The target here is a nitroreductase family deazaflavin-dependent oxidoreductase from Chloroflexota.

Target sequence: MAKTYNSSFTFRLGLFITRTMLRVGMSMGGMTLLTVRGRKSGQLRTTPVTIVKQNGQRWITAPFGAVNWVRNLRAAGVATLRVGRHTETVSATELSTKEAALVLKEHLDSFPSFIRQYYNVTPASSLEEFEVEAPRHPVFLVKSLSEWQGAERNAPEGKALFS

Starting binder, a minibinder: SNSEDDARGEATLRDFYRFAREAKEAFKRNPQEVYPLIEKFVLKHPEFESDLDRAYENMSPKERKRYMKTLPLLGMILKALAAIAAPD

A model of the two together, with the target as the first chain:
């Protein structure tokens, strides 16, 4: 078990980086927040995630494996995605290994380099090699169920970073 | 004084860059190793926000480019830490 560290320090640093990037004209645009019900607690849990898109379809990738948000999403099958002021309820269906391998192979080169290090494949690796790798990186197909935009649902009230 | 504030800003900035480099390497080894680096930096520089804002005001355009490259790197690391640590 790792040593417990003061989470307020991480939060302070994150707020500083976010507001400083905004101040100097940089954007955190494209950050997607996933909200899913905790499978044990019943509480809503919000986590930043990566969405990949192709041919009108969208997927959520899980570079770090079956961490808690993945397990919660498996159990719930539904979640909320938020980007800025836009909010959307989605269904989420986990892909088979073969399906996931195809998505990962097509999109690996778009991931940041420090994320790519968690994959024991490269964009040039064969589909069969991706099939070996895919079980360690769950992929969910998401489909929109409903969407809205508005101040009452966009956390401009300082639920910034969507907790 | 202004010169003491400038010196503190410069010291904090130096440590900020060291922290960013170390955090990147720690994340590659084990993301959990980033947390003690955050704690060390914040405890050593309890007013790091104002220190770094002060340092930024004194930066040349070239120095600002380096600073603006470091911010997104740390942002991505913190985002990844949050995704790994999310409770169930």
């Amino acid at each position: 078990m790792a040593k417990t560290y003061n989470s307020s320090f991480t939060f302070r640093l994150g707020l500083f980086i976010t507001r400083t990037m905004l101040r100097v004209g940089m954007s955190m645009g494209g950050m997607t927040l996933l909200t899913v019900r905790g499978r044990k607690s019943g509480q809503l849990r919000t986590t930043p995630v990566t969405i990949v898109k192709q041919n009108g379809q969208r997927w959520i990738t899980a570079p770090f494996g079956a961490v808690n948000w993945v397990r919660n999403l498996r159990a719930a099958g539904v979640a909320t995605l938020r980007v800025g002021r836009h909010t959307e309820t989605v269904s989420a269906t986990e892909l088979s290994t073969k399906e996931a391998a195809l998505v990962l192979k097509e999109h690996l080169d778009s991931f940041p380099s420090f994320i790519r290090q968690y994959y024991n494949v490269t964009p040039a690796s064969s589909l069969e090699e991706f099939e070996v790798e895919a079980p360690r990186h769950p992929v969910f197909l998401v489909k929109s169920l409903s969407e809205w935009q508005g101040a009452e649902r966009n956390a401009p009230e300082g639920k910034a970073l969507f907790s | 004084s202004n010169s003491e504030d400038d010196a503190r800003g410069e010291a904090t900035l130096r440590d900020f860059y060291r922290f960013a480099r170390e955090a990147k390497e720690a994340f590659k080894r084990n993301p959990q190793e980033v947390y003690p680096l955050i704690e060390k930096f914040v405890l050593k520089h309890p007013e790091f926000e104002s220190d770094l804002d002060r340092a930024y005001e004194n930066m040349s355009p070239k120095e600002r480019k380096r600073y603006m490259k470091t911010l997104p790197l740390l942002g991505m690391i913190l985002k990844a830490l949050a995704a790994i640590a999310a409770p169930d």

Everything below, structures and binding effects alike, was computed, and nothing was measured in a lab.

Trial 1 was A83Q, made on the starting design, which served as the first baseline. Position 83 is near the end of the binder's helix 4. The small A83 only just reached the target's T47, P48, V67 and W69. Note: A83Q was expected to strengthen the complex considerably, so it was kept and became part of the baseline. In the model, Q83 lay against T47 and F64, and its side chain hydrogen-bonded to the backbone of P48. Elsewhere, the binder's P87 gained a backbone hydrogen bond to N72. The likely reason is that glutamine is long enough to fill space alanine left open, and polar enough to pair with exposed backbone.

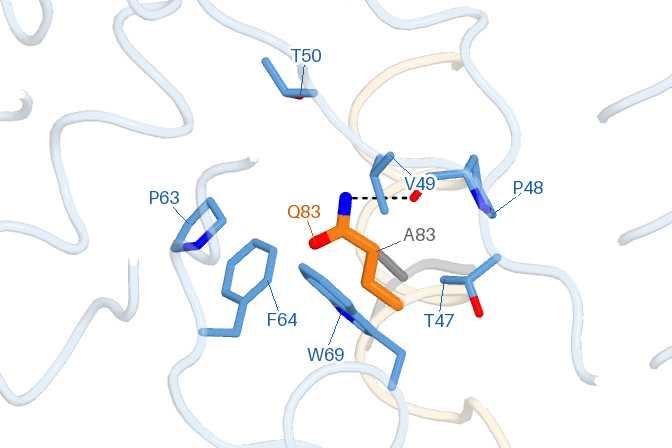
Close-up of A83Q, with the old side chain in gray, the new one in orange and the target's residues, including T47, P48, F64 and W69, in blue. Here and below, any dashes link polar atoms that lie close in one sampled model; some don't hold up in repeat predictions, and the text doesn't count them.

Trial 2 was F27H. F27 is on the binder's helix 1, where its ring sat among the target's F64, F114 and Y118. Against the baseline, F27H was predicted to leave a much poorer binder, and F27 stayed. H27 formed a hydrogen bond to Y118 and still rested on it, but contact with F64 and F114 was gone. Binder residues 76, 77 and 79 each lost a contact as well. Histidine is smaller and more polar than phenylalanine, which probably suits this greasy, aromatic site badly, and one new hydrogen bond didn't make up for it in the prediction.

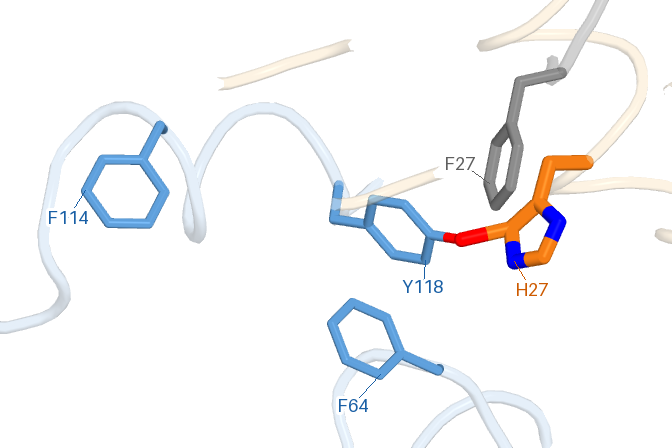
Close-up of F27H beside the target's F64, F114 and Y118.

Trial 3 joined two edits, E49R + Y67D. On helix 3, E49 made a salt bridge with the target's R12 and also touched F16. On helix 4, Y67 had light contact with F16 and T20. The predicted effect on binding was strongly unfavorable, and neither edit was kept. The model gave no reliable placement for R49 or D67, so there are no new contacts to read. A fair inference is that swapping a negative charge for a positive one next to R12 brought repulsion where there had been attraction. Y67D may have hurt too, and this trial can't separate the two.

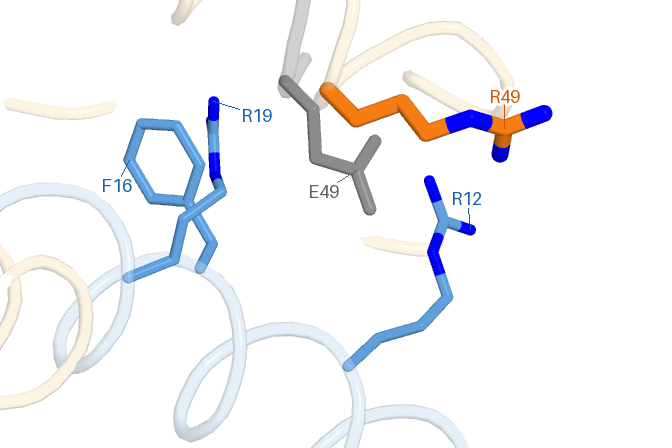
Close-up of E49R near the target's R12, F16 and R19, with the variant laid onto the earlier design's pose.

Trial 4 joined three edits on helix 4: L78Y + K79R + A82S. L78 sat against the target's L13. K79 lay along P48 and V49 and hydrogen-bonded to T50. A82 touched P48. With L78Y + K79R + A82S made, the binder was predicted to bind the target much worse, so all three were dropped. Contacts were not lacking: Y78 reached T10, L13, G14 and I17 and hydrogen-bonded to the backbone of T10 and G14, R79 touched M31 and P48, and S82 stayed on P48. On the other side of the ledger, the hydrogen bond to T50 was gone, as was the one from P87 to N72. One possibility is that the bulkier side chains at 78 and 79 strained a closely fitted helix, but the contacts alone don't show it.

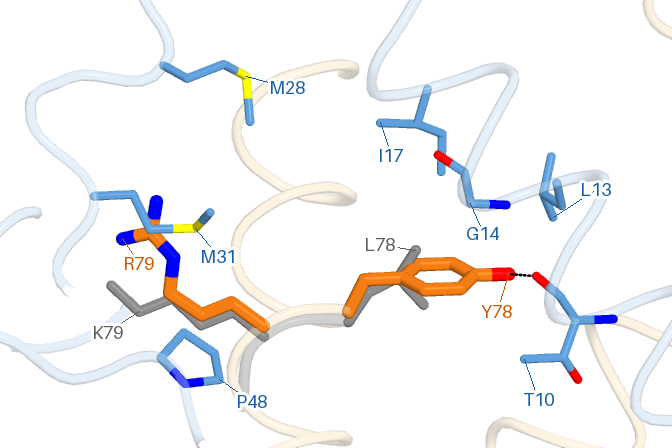
Close-up of L78Y and K79R near the target's T10, L13, G14, I17, M31 and P48.

Trial 5 was E39D. E39 is on helix 2, where it touched the target's Y5 and F9. There was reason to expect that E39D made binding weaker, and E39 stayed. D39 kept its contact with F9 but no longer met Y5. Both residues carry the same charge, so the shorter reach of aspartate is the simplest explanation.

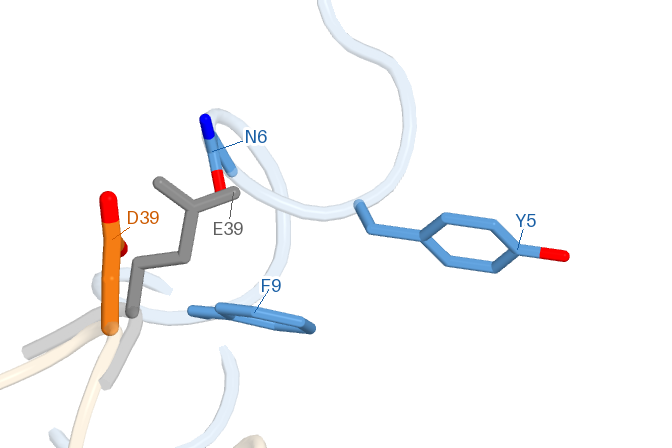
Close-up of E39D beside the target's Y5, N6 and F9.

Trial 6 joined F48Y + P72K + M76Q. On helix 3, F48 touched the target's R12, L13 and F16. On helix 4, P72 sat on M21 and M26, and M76 sat on P112 and F114. With these three in place, the target was predicted to be engaged better than by the baseline, and all three were carried forward. Y48 held on to L13 and F16 but not R12, K72 had only light contact with M21 and M26, and Q76 kept both of M76's partners. The contact picture hardly improved, so it doesn't explain the gain. All three edits added polarity, which may suit positions at the rim of an interface, but which of them mattered is unknown.

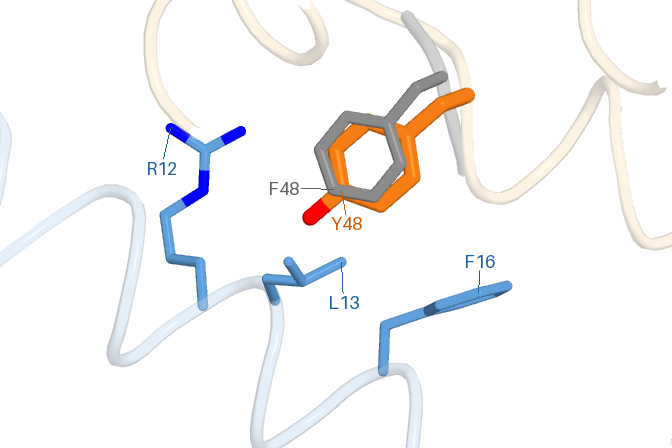
Close-up of F48Y beside the target's R12, L13 and F16.

Trial 7 joined F27V + Y35I + G75R. F27 was still in contact with the target's F64, F114 and Y118. Y35, on helix 2, brushed N6 and T10, and G75, on helix 4, came close to I17. Note: F27V + Y35I + G75R was expected to weaken the complex, and the baseline didn't change. V27 touched only F114, while I35 found Y5 and R75 reached M21 and M28. The loss of the aromatic ring at 27 is a plausible cause, since valine is too small to cover the same three residues, though the other two edits could have contributed.

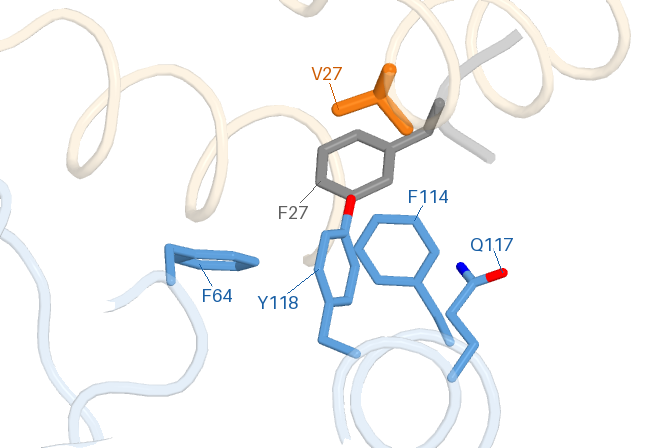
Close-up of F27V near the target's F64, F114, Q117 and Y118.

Trial 8 was Q83L, back at the site of trial 1. Q83 was touching the target's T47 and F64, with its side chain hydrogen-bonded to the backbone of P48. Against the baseline, Q83L was predicted to leave a much poorer binder, and Q83 stayed. L83 made good nonpolar contact with T47, P48 and W69, but it could not make the hydrogen bond. The two side chains are similar in size, so the lost polar group is the likeliest culprit.

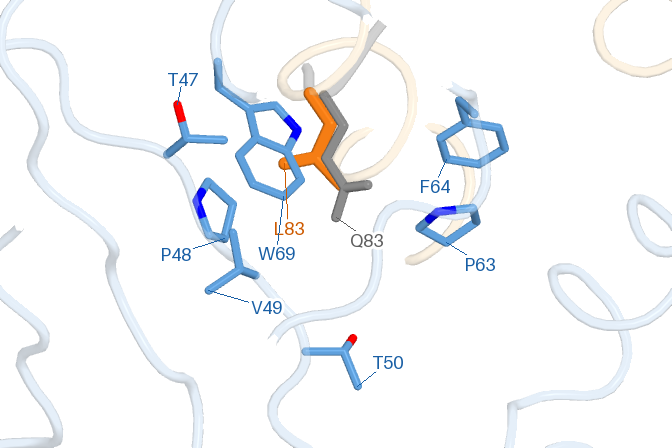
Close-up of Q83L beside the target's T47, P48, F64 and W69.

Trial 9 joined K28G + E49S + A86L. K28, on helix 1, lay on the target's Q117. E49 touched F16. A86, in the loop after helix 4, rested on W69, and its backbone hydrogen-bonded to N68. The predicted effect on binding was strongly unfavorable, and none of the three was kept. G28 had only slight contact with Y118. S49 stayed on F16 and hydrogen-bonded to R19. L86 kept the bond to N68 and spread over R45, T47 and W69. Meanwhile, Q83 lost its contacts with T47 and F64. A larger residue at 86 may have crowded neighboring Q83, but removing a side chain at 28 and a negative charge at 49 are also candidates.

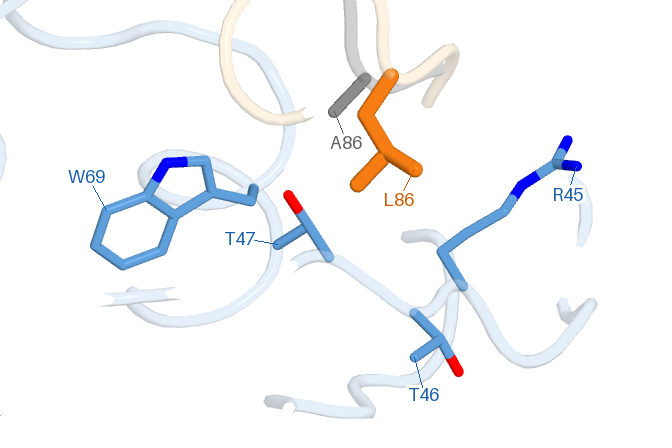
Close-up of A86L near the target's R45, T47 and W69.

Trial 10 joined V42M + Y48F + Q83D. V42, on helix 2, sat on the target's F9. Y48 touched L13 and F16, and Q83 had its usual contacts with T47 and F64 plus the hydrogen bond to P48's backbone. With V42M + Y48F + Q83D made, the binder was predicted to bind much worse, and all three were dropped. M42 added R12 to its contacts and F48 regained R12, yet D83 had only faint contact with T47, F64, V67 and W69, without the hydrogen bond. Aspartate is shorter than glutamine and charged, which fits the drop, although the trial doesn't isolate it.

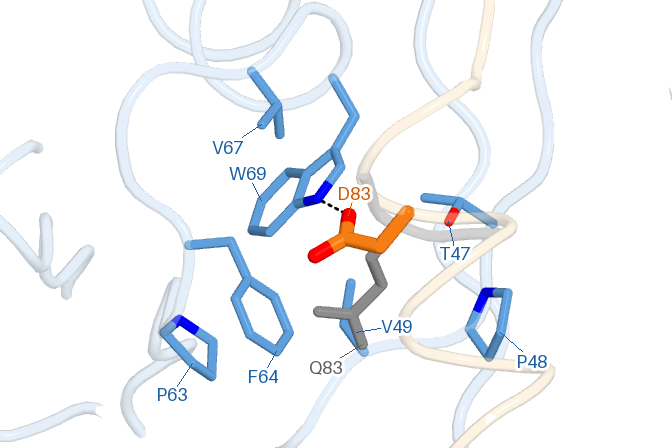
Close-up of Q83D near the target's T47, P48, F64, V67 and W69.

Trial 11 joined E39L + K79A. E39 was touching the target's F9. K79 ran along P48, V49 and T50 and hydrogen-bonded to T50. There was reason to expect that E39L + K79A made binding stronger, and both edits joined the baseline. L39 touched Y5 as well as F9, while A79 kept only P48. A nonpolar side chain plausibly suits the two aromatic residues better than a charged one. The benefit came even though K79's hydrogen bond was given up, and how it divides between the two edits isn't known.

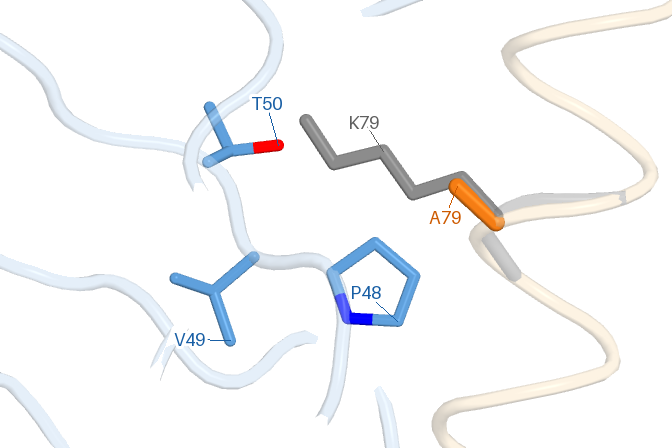
Close-up of K79A beside the target's P48, V49 and T50.

Trial 12 joined L43M + A80M. L43, on helix 2, sat on the target's F9, and A80, on helix 4, sat on F64. With L43M + A80M in place, the target was predicted to be engaged worse than by the baseline, so both were dropped. M43 had just a faint contact with F9. M80 touched F64 and I115, and F27 gained contacts too, with I115 and through a backbone hydrogen bond to Y118. Net contacts don't account for the result. The longer M80 may have been too big for its place, but that is only a guess.

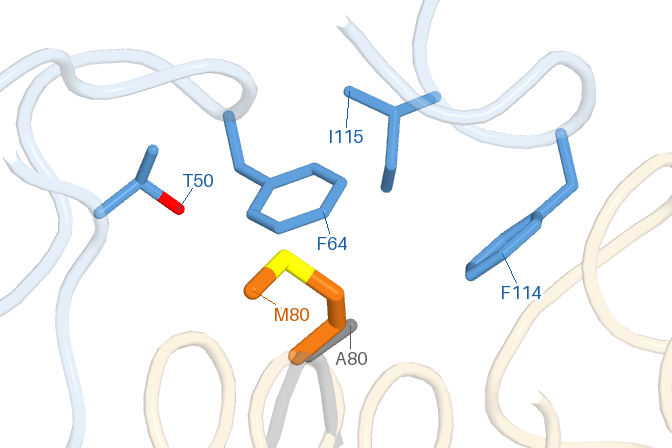
Close-up of A80M near the target's F64, F114 and I115.

Trial 13 joined P31T + L43V + Q76R. P31, at helix 2, was only just within reach of the target's Y118. L43 sat on F9, and Q76 on P112 and F114. Note: P31T + L43V + Q76R was expected to weaken the complex, and the baseline held. T31 behaved like P31, V43 had no lasting contact with the target, and R76 kept P112 but lost F114. The binder's D53 also lost its salt bridge with R19. Valine's shorter side chain probably explains the lost touch at 43, but the trial can't say how much that mattered.

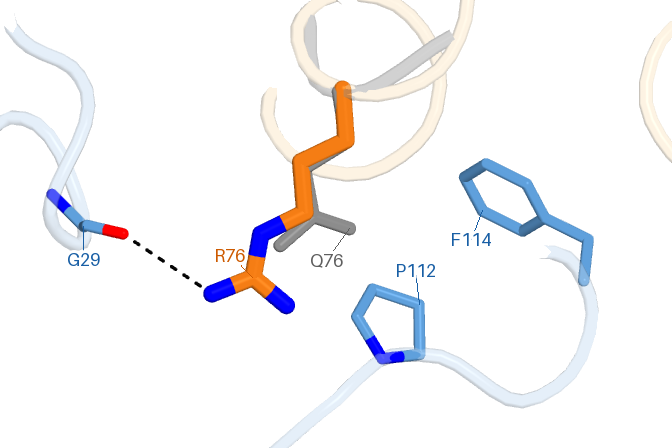
Close-up of Q76R near the target's G29, P112 and F114.

Trial 14 was Q83A, the exact reverse of trial 1 on a changed background. Q83 was touching the target's T47, F64 and W69 and hydrogen-bonding to P48's backbone. Against the baseline, Q83A was predicted to leave a much poorer binder, and Q83 stayed. A83 had only marginal contact with T47, P48, V67 and W69, and neighboring A86 came off W69. Alanine has neither the length nor the polar group, which agrees with the earlier trials here.

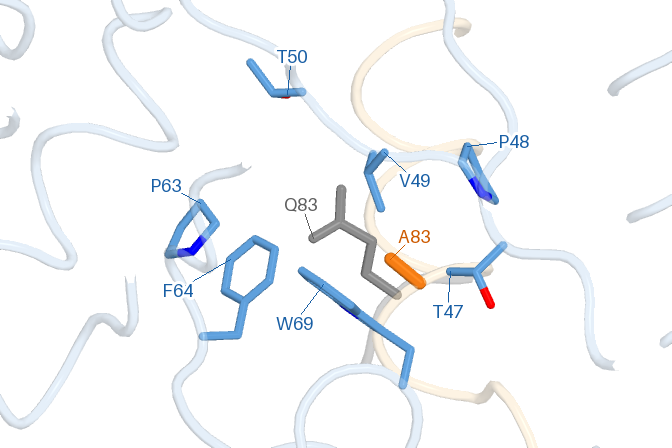
Close-up of Q83A beside the target's T47, P48, F64 and W69.

Trial 15 joined L39E + A79V. L39 was on the target's Y5 and F9, and A79 was on P48. The predicted effect on binding was unfavorable, and neither was kept. E39 touched F9 but not Y5, and V79 stayed on P48. On helix 1, F16 lost its contact with I17, and K28 lost both F114 and its backbone hydrogen bond to Q117. Putting a charge back beside two aromatic rings may have cost something, but A79V could equally be responsible.

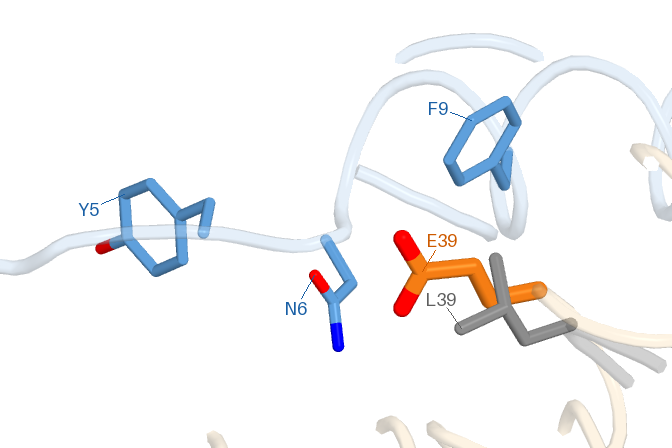
Close-up of L39E beside the target's Y5, N6 and F9.

Trial 16 was A79V alone. A79 sat on the target's P48. With A79V made, the binder was predicted to bind worse, and A79 stayed. V79 touched the same P48, and the one listed loss was K28's backbone hydrogen bond to Q117. Valine's extra bulk may be unwelcome here, though the contacts at 79 itself don't explain the drop. The result also means that A79V could account for some or all of trial 15.

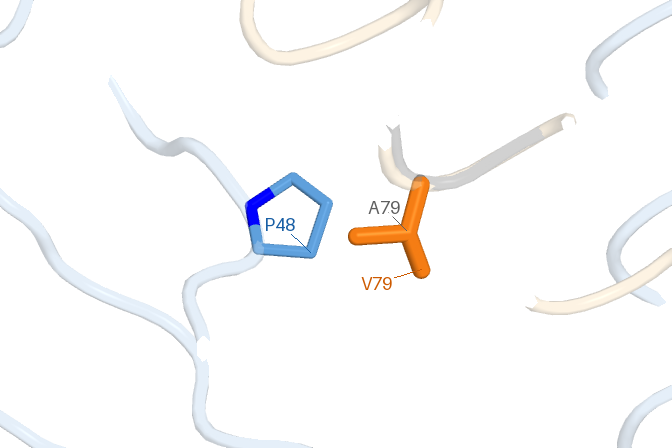
Close-up of A79V beside the target's P48.

Trial 17 was F27W. F27 was still lodged among the target's F64, F114 and Y118. There was reason to expect that F27W made binding weaker, and F27 stayed. W27 kept all three partners and added a hydrogen bond to Y118. However, F16 lost I17, and K28 lost F114 and its backbone bond to Q117. Tryptophan is larger than phenylalanine, so it may have pushed helix 1 slightly out of place, which is an inference from those losses.

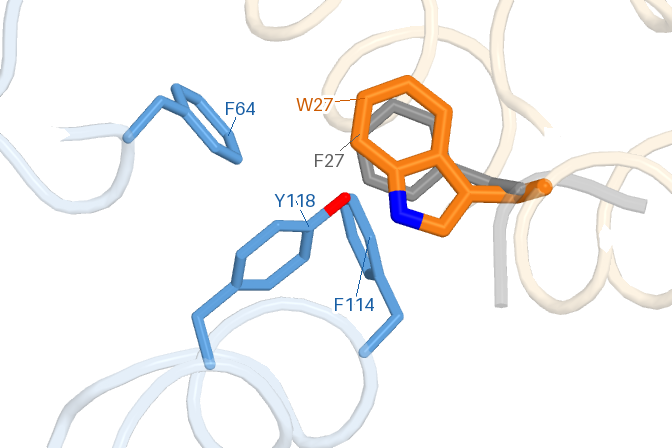
Close-up of F27W beside the target's F64, F114 and Y118.

That leaves the baseline from trial 11 as the best design overall. It carries A83Q, F48Y, P72K, M76Q, E39L and K79A, and its predicted binding was far better than the starting design's.

Final binder: SNSEDDARGEATLRDFYRFAREAKEAFKRNPQEVYPLILKFVLKHPEYESDLDRAYENMSPKERKRYMKTLKLLGQILAALAQIAAPD

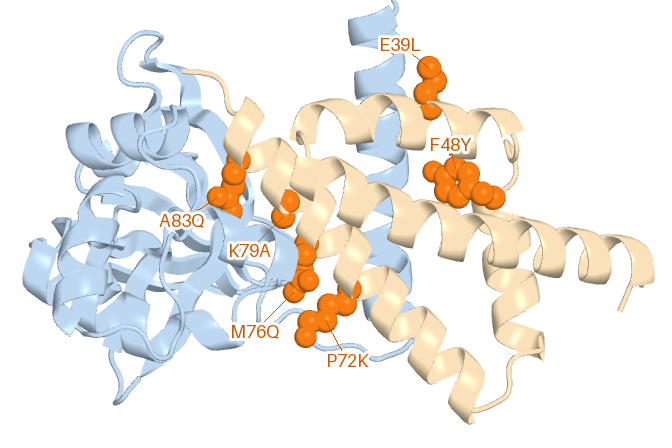
The whole final complex, with the target in pale blue, the binder in pale orange and the side chains that differ from the start as orange spheres.

So what does this target want from a binder? The clearest answer is at position 83. The predictions favor a long, neutral, polar side chain there, able to touch T47 and F64 while hydrogen-bonding to P48's backbone. Alanine and leucine each did much worse alone, and aspartate was in a trio that did much worse.

Position 27 is next. The predictions favor phenylalanine against F64, F114 and Y118. Histidine was much worse and tryptophan worse, even though each gained a hydrogen bond, and valine lost ground in a mixed trial. Both the size and the nonpolar character of the ring seem to matter.

At 39, facing Y5 and F9, leucine is favored, with some doubt, because it was never tested alone. Shortening the original glutamate to aspartate did hurt by itself. At 79, against P48, small is favored: valine was worse alone, and alanine arrived as half of a helpful pair. Leucine at 43 is worth keeping on F9, since methionine and valine each appeared in losing combinations.

On helix 3, the target offers R12, R19 and R23, and the final model meets them with E49, D53 and E57. Keeping negative charge there is sensible chemistry. Both trials that removed it at 49 did much worse, though other edits came along each time. Tyrosine at 48, lysine at 72 and glutamine at 76 helped as a set, so treat them as a set.

What to avoid, as far as the predictions go, is positive charge facing those arginines, loss of the polar group at 83, and extra bulk where helix 4 already fits closely. Counting contacts is also a poor guide here, as several edits gained some and were still predicted to bind worse.